Side-chain swaps in a nanobody against a bacterial DUF1016 domain-containing protein

The target, a bacterial DUF1016 domain-containing protein: MCQITVLIFEPVLQNDNLLVNVVLQSKLAQETLKAPYNFDFLTMREDYDERDLEDELTKHITQLLLELSKGFSFCGRQVELVVSGTSYRIDMLFYHIRLKCYVVVELKTHAFQPEYVGKLNFYVTAVDKLLKQEEDNPAIGLLICKTKDETKVEWAFNGINKPLGVAAYEINSPPL

The starting binder, a nanobody (VHH) of 112 residues: EVQLVESGGGLVQAGGSLRLSCVASGITLSNHPMAWYRQPPGNERDWVATIRGAVTLYADSVKGRFTVSRDNAKNTLYLQMNSLEPEDTATYYCWDFDDDIWGQGTLVTVSS

The two are predicted to dock like this:
Amino acid sequence: MCQITVLIFEPVLQNDNLLVNVVLQSKLAQETLKAPYNFDFLTMREDYDERDLEDELTKHITQLLLELSKGFSFCGRQVELVVSGTSYRIDMLFYHIRLKCYVVVELKTHAFQPEYVGKLNFYVTAVDKLLKQEEDNPAIGLLICKTKDETKVEWAFNGINKPLGVAAYEINSPPL
Amino acid sequence: EVQLVESGGGLVQAGGSLRLSCVASGITLSNHPMAWYRQPPGNERDWVATIRGAVTLYADSVKGRFTVSRDNAKNTLYLQMNSLEPEDTATYYCWDFDDDIWGQGTLVTVSS
């Protein structure tokens, strides 16, 4: 079982208003996110895939919200965003009342891979462009993987100026 | 005291329409996501729709048939359900996650 630190990188300051919002969001996000997430309330078949995991988490939404910590509100799953005529779907979308921002959650049933960061970064940008309102802080991205390597995560986030994080999950209950 | 009260359920034939209401008291709904969930008989609760400000989101199974809306002056959440199918039979709940409060639910039965 792998203990994983959530990494949120600060952008280089180019605009005082922008940096202040992102910096505050990053600090609060680090204090709010945890790893690993305990999904023992699920009972999964041994060969479950990402859709199976998403389905079961949504069926047990109250227990998922307790595990994510206070302030998370569930906004939807498989949320469609259309960018330049192409449809993309976010696995799960939340709004965090205390952070005052959307939280994009992507699920992977495998170990972290660096290429997952590009997709997450794109979705966070899409939420900021298409869903975020004036009173909201910039969206946060959270990638929840089966396992992760701290070095691979750190290197994959190098140079990224958005509040992104990676966490692992655990399911210790017997398979179906 | 915070309360959510759903109403508007009933028996309807397939293809029909219903409008559900959820009246909130003791809380102000602005800027919090509010949602509709449903629990089919013998099954777990499923997410149906979410509204926050101008943003509305729908489960694939209801997209295009259901419309969620809010009247902030009346502190009321609505769910307009059109083209109802027997699979929509469920007890429908509104929810405010920030207070972890569910209403009592309103039963919708869609006959074939």

The site on the target spans a helix bearing I61 and L65, strands bearing F72 through G76 and Y95, and loops bearing I97 and D136. At the start, the binder's CDR1 lies near target Y95 and I97, CDR2 covers C75 and reaches D136, and CDR3 meets the helix. Binder framework residues also take part, with Y37 against target I61 and W47 along target F74 through R77. Numbering is sequential along each chain and follows no antibody scheme.

All structures and effects on binding are computed estimates, untested by experiment. Each variant is made from, and compared with, the best design so far, called the baseline. Swaps are always in the binder.

1. The first variant combines R to F at position 52 with L to F at position 57. Binder R52 lies against target Y95, hydrogen-bonds to it and forms a salt bridge with D136, while binder L57 touches target C75 and V79. The model predicts greatly impaired binding, and the baseline stays. The variant has no reliable placement on the target. Losing the polar bonds of R52 is a plausible cause, but the effects of the two swaps cannot be separated.

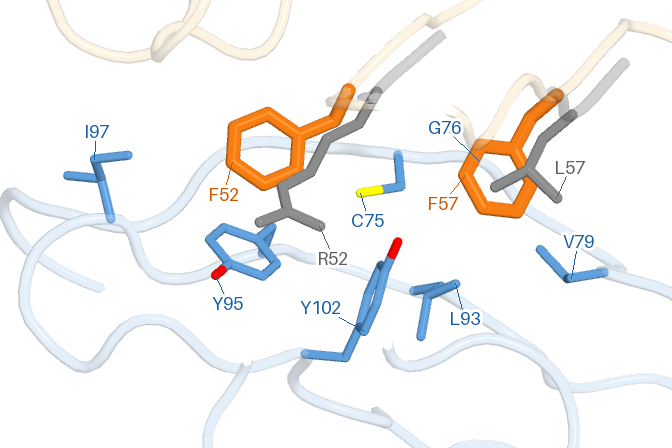
R to F at position 52 and L to F at position 57 near target C75, V79 and Y95, with old side chains gray, new ones orange and target residues blue. Only one of the repeated predictions is pictured each time, with dashes for its possible hydrogen bonds; only those that persist from model to model count as bonds in the text.

2. This variant carries N to S at position 31, A to T at position 54 and D to N at position 98. Binder N31 grazes target Y95 and E135, A54 grazes target Q133, and D98 rests on target I97. Predicted engagement of the target persists about unchanged, and the swaps are not kept. S31 makes no lasting contact, T54 hydrogen-bonds to target Q133, and N98 still rests on I97. The new bond may gain little because it replaces bonds to water.

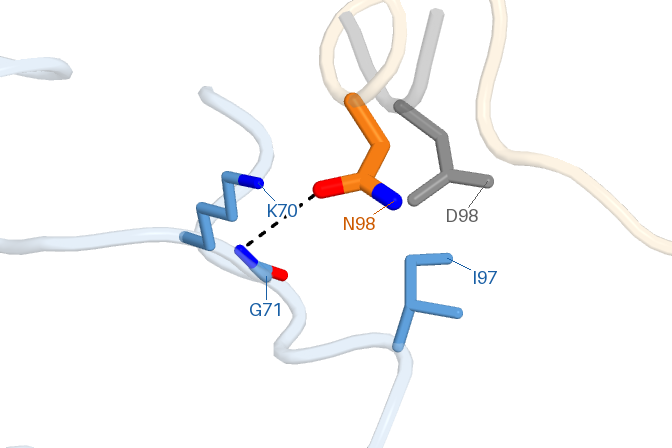
D to N at position 98, with target K70, G71 and I97.

3. Next come R to V at position 52 and D to W at position 98. The arginine bonds to target Y95 and D136, and the aspartate touches target I97. With both swaps in place, the binder is predicted to underperform the baseline by a wide margin, so they are dropped. No trustworthy complex emerges. Valine probably cannot replace the reach and polar bonds of arginine, although the bulky tryptophan may contribute.

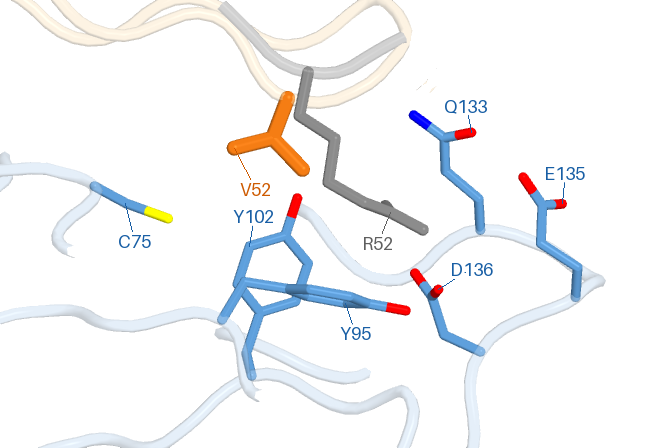
R to V at position 52, laid onto the baseline's pose, with target Y95, Y102 and D136.

4. A single swap, R to H at position 52, again replaces the partner of target Y95 and D136. Its predicted binding is probably indistinguishable from that of the baseline, which keeps arginine. H52 lies against target Y95 and hydrogen-bonds to target Y102. The salt bridge thus seems dispensable when the side chain still covers Y95 and finds another polar partner.

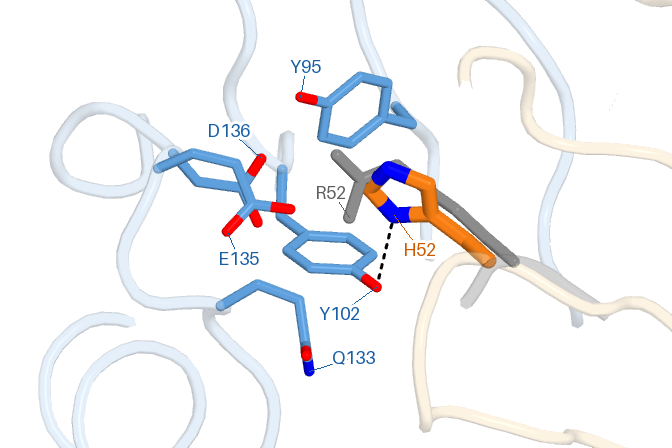
R to H at position 52, with target Y95, Y102 and D136.

5. The swap R to Q at position 52 offers target Y95 and D136 a neutral amide in place of their charged partner. When you put it into the binder, predicted affinity falls sharply, and arginine stays. The model cannot place this variant with confidence. Hydrogen-bonding ability alone appears insufficient, perhaps because the broader flat groups of arginine and histidine sit better against a tyrosine ring.

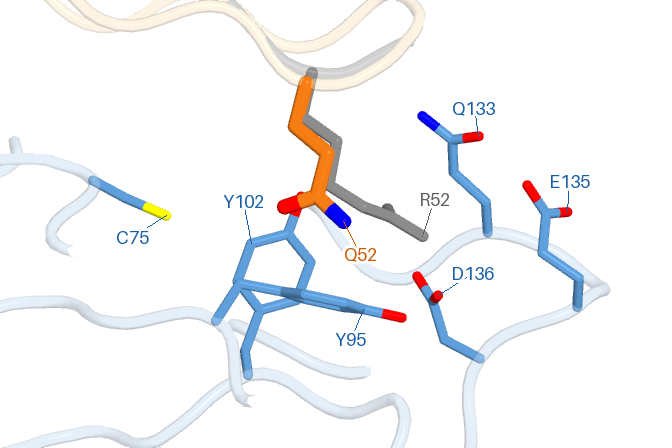
R to Q at position 52, laid onto the baseline's pose, with target Y95, E135 and D136.

6. This variant pairs T to L at position 50 with F to N at position 97. Binder T50 touches target C75 and hydrogen-bonds to its backbone, while F97 lies against target L65, F72 and S73. The model predicts severely impaired binding, and neither swap is kept. No dependable structure shows why. Leucine lacks the threonine hydroxyl and asparagine gives up nonpolar surface, so either could be responsible.

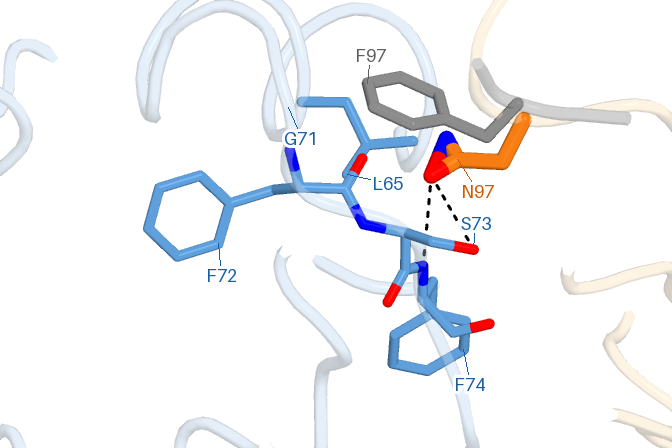
F to N at position 97, with target L65, F72 and S73.

7. The swap R to I at position 52 puts a branched hydrocarbon where arginine meets target Y95 and D136. Predicted engagement wanes steeply, and the baseline stands. The binding geometry is left unresolved. Taken with the earlier swaps here, this suggests that the position needs both a flat packing surface and polar bonds, and isoleucine supplies neither.

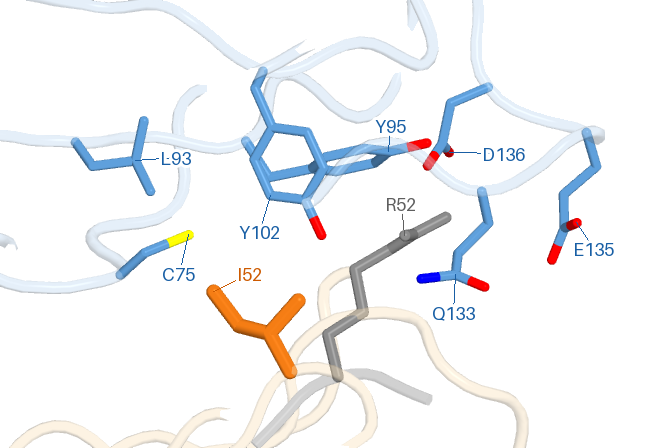
R to I at position 52, with target Y95, Y102 and D136.

8. Three CDR2 neighbors change together: G to N at position 53, A to V at position 54 and V to E at position 55. G53 has no stable contact, A54 brushes target Q133, and V55 rests on target L131. With these in place, the binder is expected to fall far short of the baseline, and all are discarded. No convincing bound arrangement is found. A charge beside L131 could be costly, as could losing a flexible glycine from the loop.

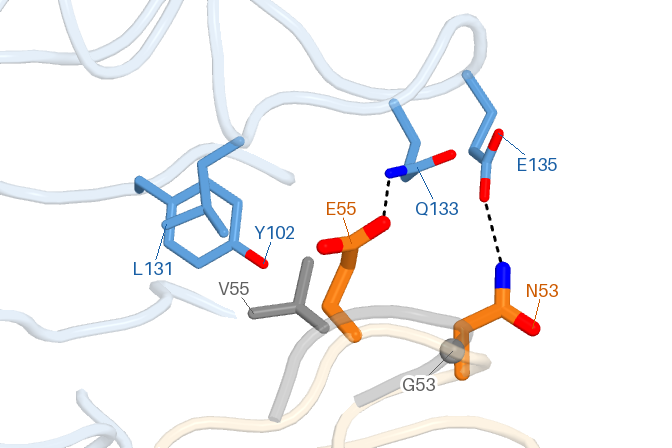
V to E at position 55 and G to N at position 53, with target L131, Q133 and E135.

9. In CDR3, F to R at position 97 accompanies D to Q at position 100. F97 touches target L65, F72 and S73, whereas D100 has no regular partner. The prediction flags this variant as probably tighter, and it becomes the baseline. R97 lies against target I97, Q100 meets target T62 and L66, and binder R52 gains a hydrogen bond to target Y102. A longer, neutral side chain may suit that partly nonpolar helix better than aspartate does, though neither swap is tested alone.

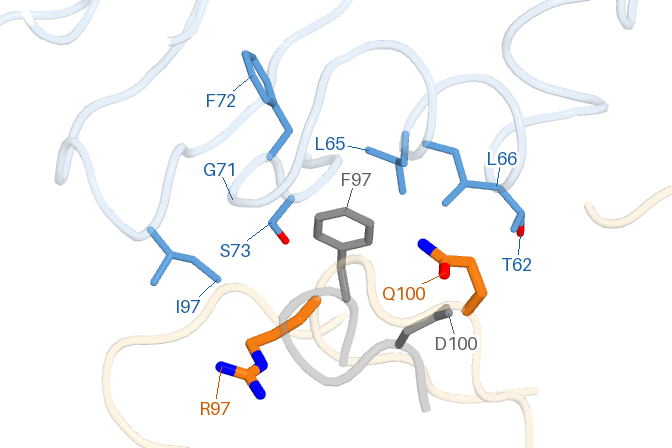
F to R at position 97 and D to Q at position 100, with target T62, L66, F72 and I97.

10. The next variant has P to H at position 33 and D to Y at position 98. P33 sits against target S73, C75 and Y95. In this baseline, D98 touches target L65 and K70 and hydrogen-bonds to the backbone of G71. When you put both swaps into the binder, predicted affinity drops a long way, so neither is retained. The complex is too uncertain to read, and disruption at either position could explain the loss.

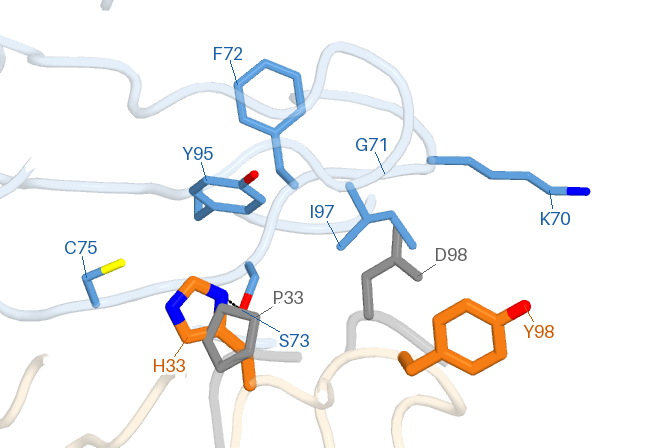
P to H at position 33 and D to Y at position 98, with target K70, G71, S73 and Y95.

11. Here P to H at position 33 is made alone, replacing the ring that touches target S73, C75 and Y95. The model predicts greatly impaired binding, and proline stays. Again there is no reliable placement, so this swap suffices for a large loss. Proline probably fits compactly against the strands while restraining the shape of CDR1.

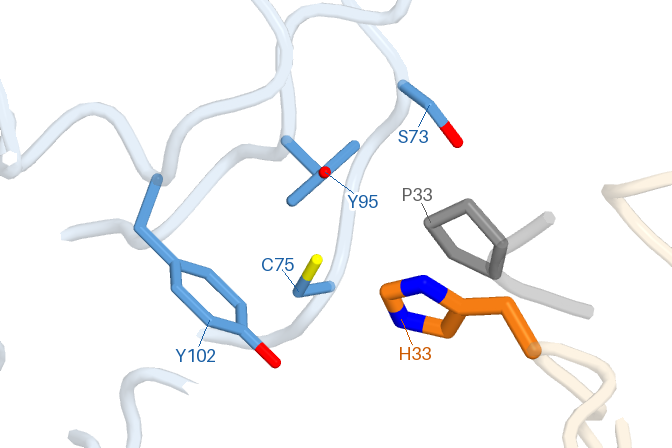
P to H at position 33, with target S73, C75 and Y95.

12. This variant combines N to K at position 31, L to F at position 57 and R to F at position 97. N31 has no lasting contact, L57 touches target C75 and V79, and R97 touches target I97. Predicted engagement intensifies, and all three swaps enter the baseline. K31 remains without a steady partner, F57 lies against target C75, L93, Y102 and L131, and the restored F97 meets target F72 and S73. Nearby, the backbone bond of binder T50 moves from target C75 to F74, and binder V55 shifts from target L131 to Q133. The ring at position 57 may fill a largely nonpolar patch more fully, although the credit belongs to the swaps jointly. Its acceptance here also points to position 52 as the likelier problem in variant 1.

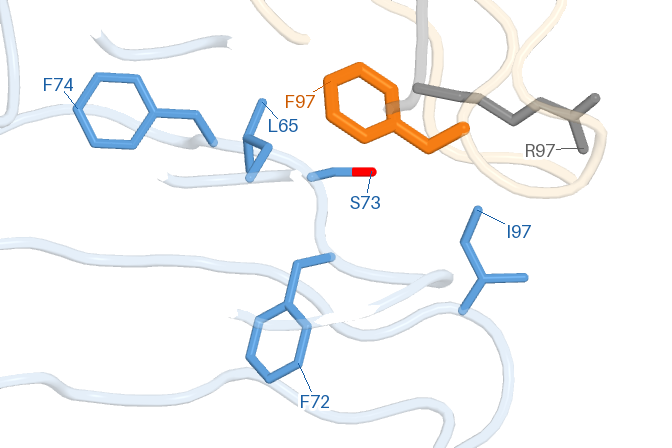
R to F at position 97, with target F72, S73 and I97.

13. The swap H to Y at position 32 changes a CDR1 residue that touches target I97 in the starting design but has no stable contact in the present baseline. With tyrosine in place, the binder is predicted to outperform the baseline, and the swap is carried forward. Y32 lies against target I97, which binder F97 now also reaches. The larger ring probably helps shield this nonpolar side chain from water.

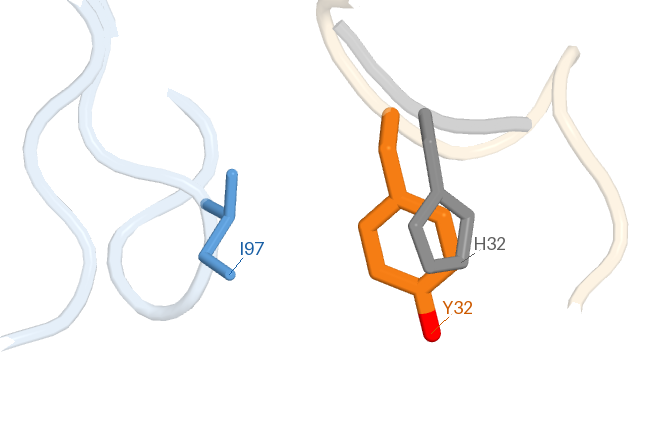
H to Y at position 32, with target I97.

14. This variant carries P to H at position 33, G to S at position 53 and D to Y at position 98. P33 now touches target S73, Y95 and I97, G53 has no regular partner, and D98 grazes target K70. The prediction flags the variant as probably much looser, and it is set aside. H33 retains only target Y95, S53 brushes target Q133, and Y98 rests on target I97. Binder Y32 loses I97, and binder W47 loses a hydrogen bond to the backbone of target F74. These wider losses suggest that the binder sits differently on the site.

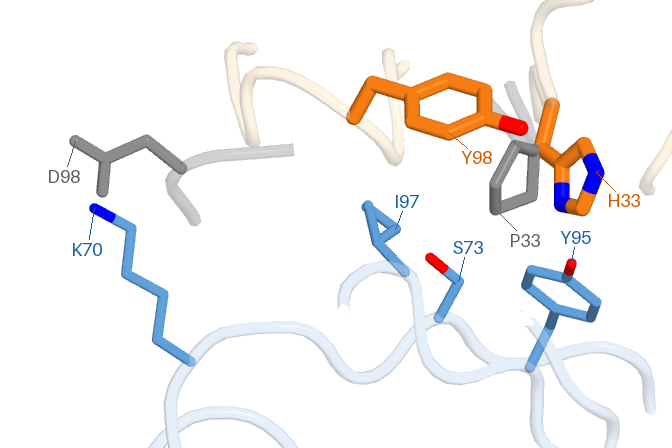
P to H at position 33 and D to Y at position 98, with target K70, S73, Y95 and I97.

15. Now D to Y at position 98 is made alone, at a residue that only skims target K70. When you put it into the binder, predicted affinity holds about level, and the baseline keeps aspartate. Y98 reaches target I97, perhaps adding little because binder Y32 and F97 already cover it. This swap alone does not account for the loss in variant 14.

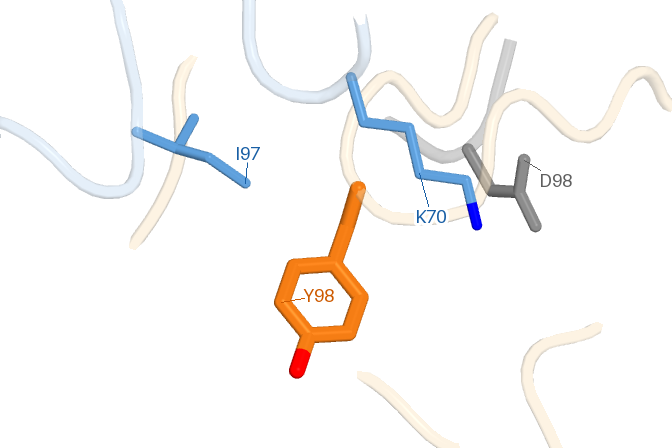
D to Y at position 98, with target K70 and I97.

16. The swap P to H at position 33 is made alone in the current baseline, where proline touches target S73, Y95 and I97. The model predicts impaired binding, though less severely than in variant 14, and proline is retained. H33 touches target S73 and Y95 and hydrogen-bonds to S73, while binder F97 gains target G71 and F72. However, neither H33 nor Y32 reaches target I97. The new contacts apparently fail to make up for the fit that proline gives CDR1.

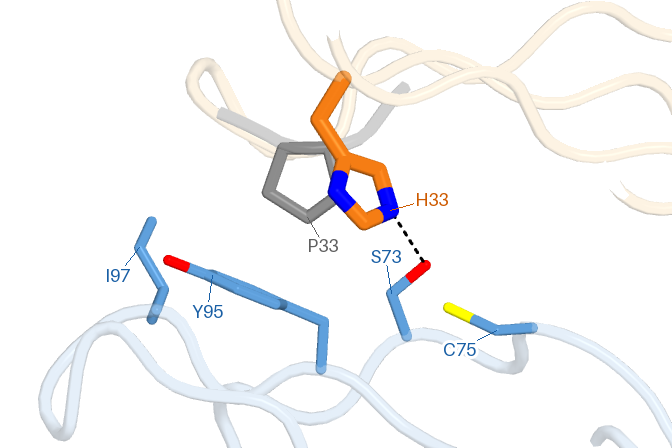
P to H at position 33, with target S73, Y95 and I97.

17. The swap V to I at position 55 enlarges a side chain that rests on target Q133. Predicted engagement persists essentially unchanged, and valine stays. I55 makes only glancing contact with target Y102, L131 and Q133, so the extra carbon seems to find no snug space to fill.

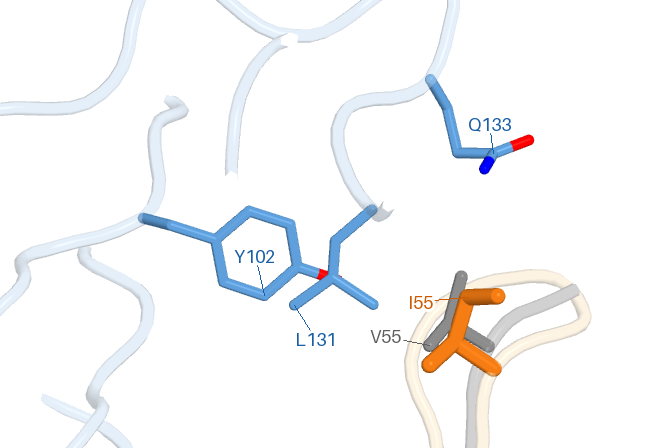
V to I at position 55, with target Y102, L131 and Q133.

The best design overall is variant 13: EVQLVESGGGLVQAGGSLRLSCVASGITLSKYPMAWYRQPPGNERDWVATIRGAVTFYADSVKGRFTVSRDNAKNTLYLQMNSLEPEDTATYYCWDFDDQIWGQGTLVTVSS

It differs from the start by N to K at position 31, H to Y at position 32, L to F at position 57 and D to Q at position 100, with position 97 back at phenylalanine. Its modeled interface is confident, and its predicted binding is far better than that of the starting design.

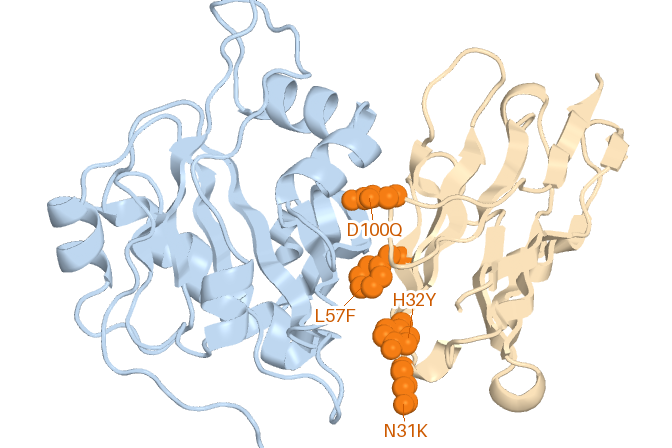
The final complex, with the target pale blue, the binder pale orange and side chains that differ from the start as orange spheres.

Against this target, the predictions favor aromatic cover on two largely nonpolar patches. Binder Y32 and F97 meet target I97, and binder F57 lies against target C75, L93, Y102 and L131. Among the retained swaps, only Y32 shows its benefit in isolation. K31 and Q100 arrive alongside other swaps and have no steady contacts in the final model, so their contributions remain uncertain.

Around target Y95, the predictions favor a compact proline at binder position 33 and a flat, hydrogen-bonding side chain at position 52. Arginine there forms salt bridges with target E135 and D136 in the final model, and histidine does about as well in the starting design. Binder W47 and T50 hydrogen-bond to the backbone of target F74, while framework residues Y37, E44 and W102 meet target I61, H60 and T62, respectively. Of these, only T50 is ever varied.

The predictions disfavor histidine at position 33 and glutamine or isoleucine at position 52. They also cast doubt on phenylalanine or valine at 52, leucine at 50, asparagine at 97, glutamate at 55 and replacement of G53, although these appear only in combinations. Added contacts at positions 54 and 98, or a slightly larger side chain at 55, bring no clear predicted gain.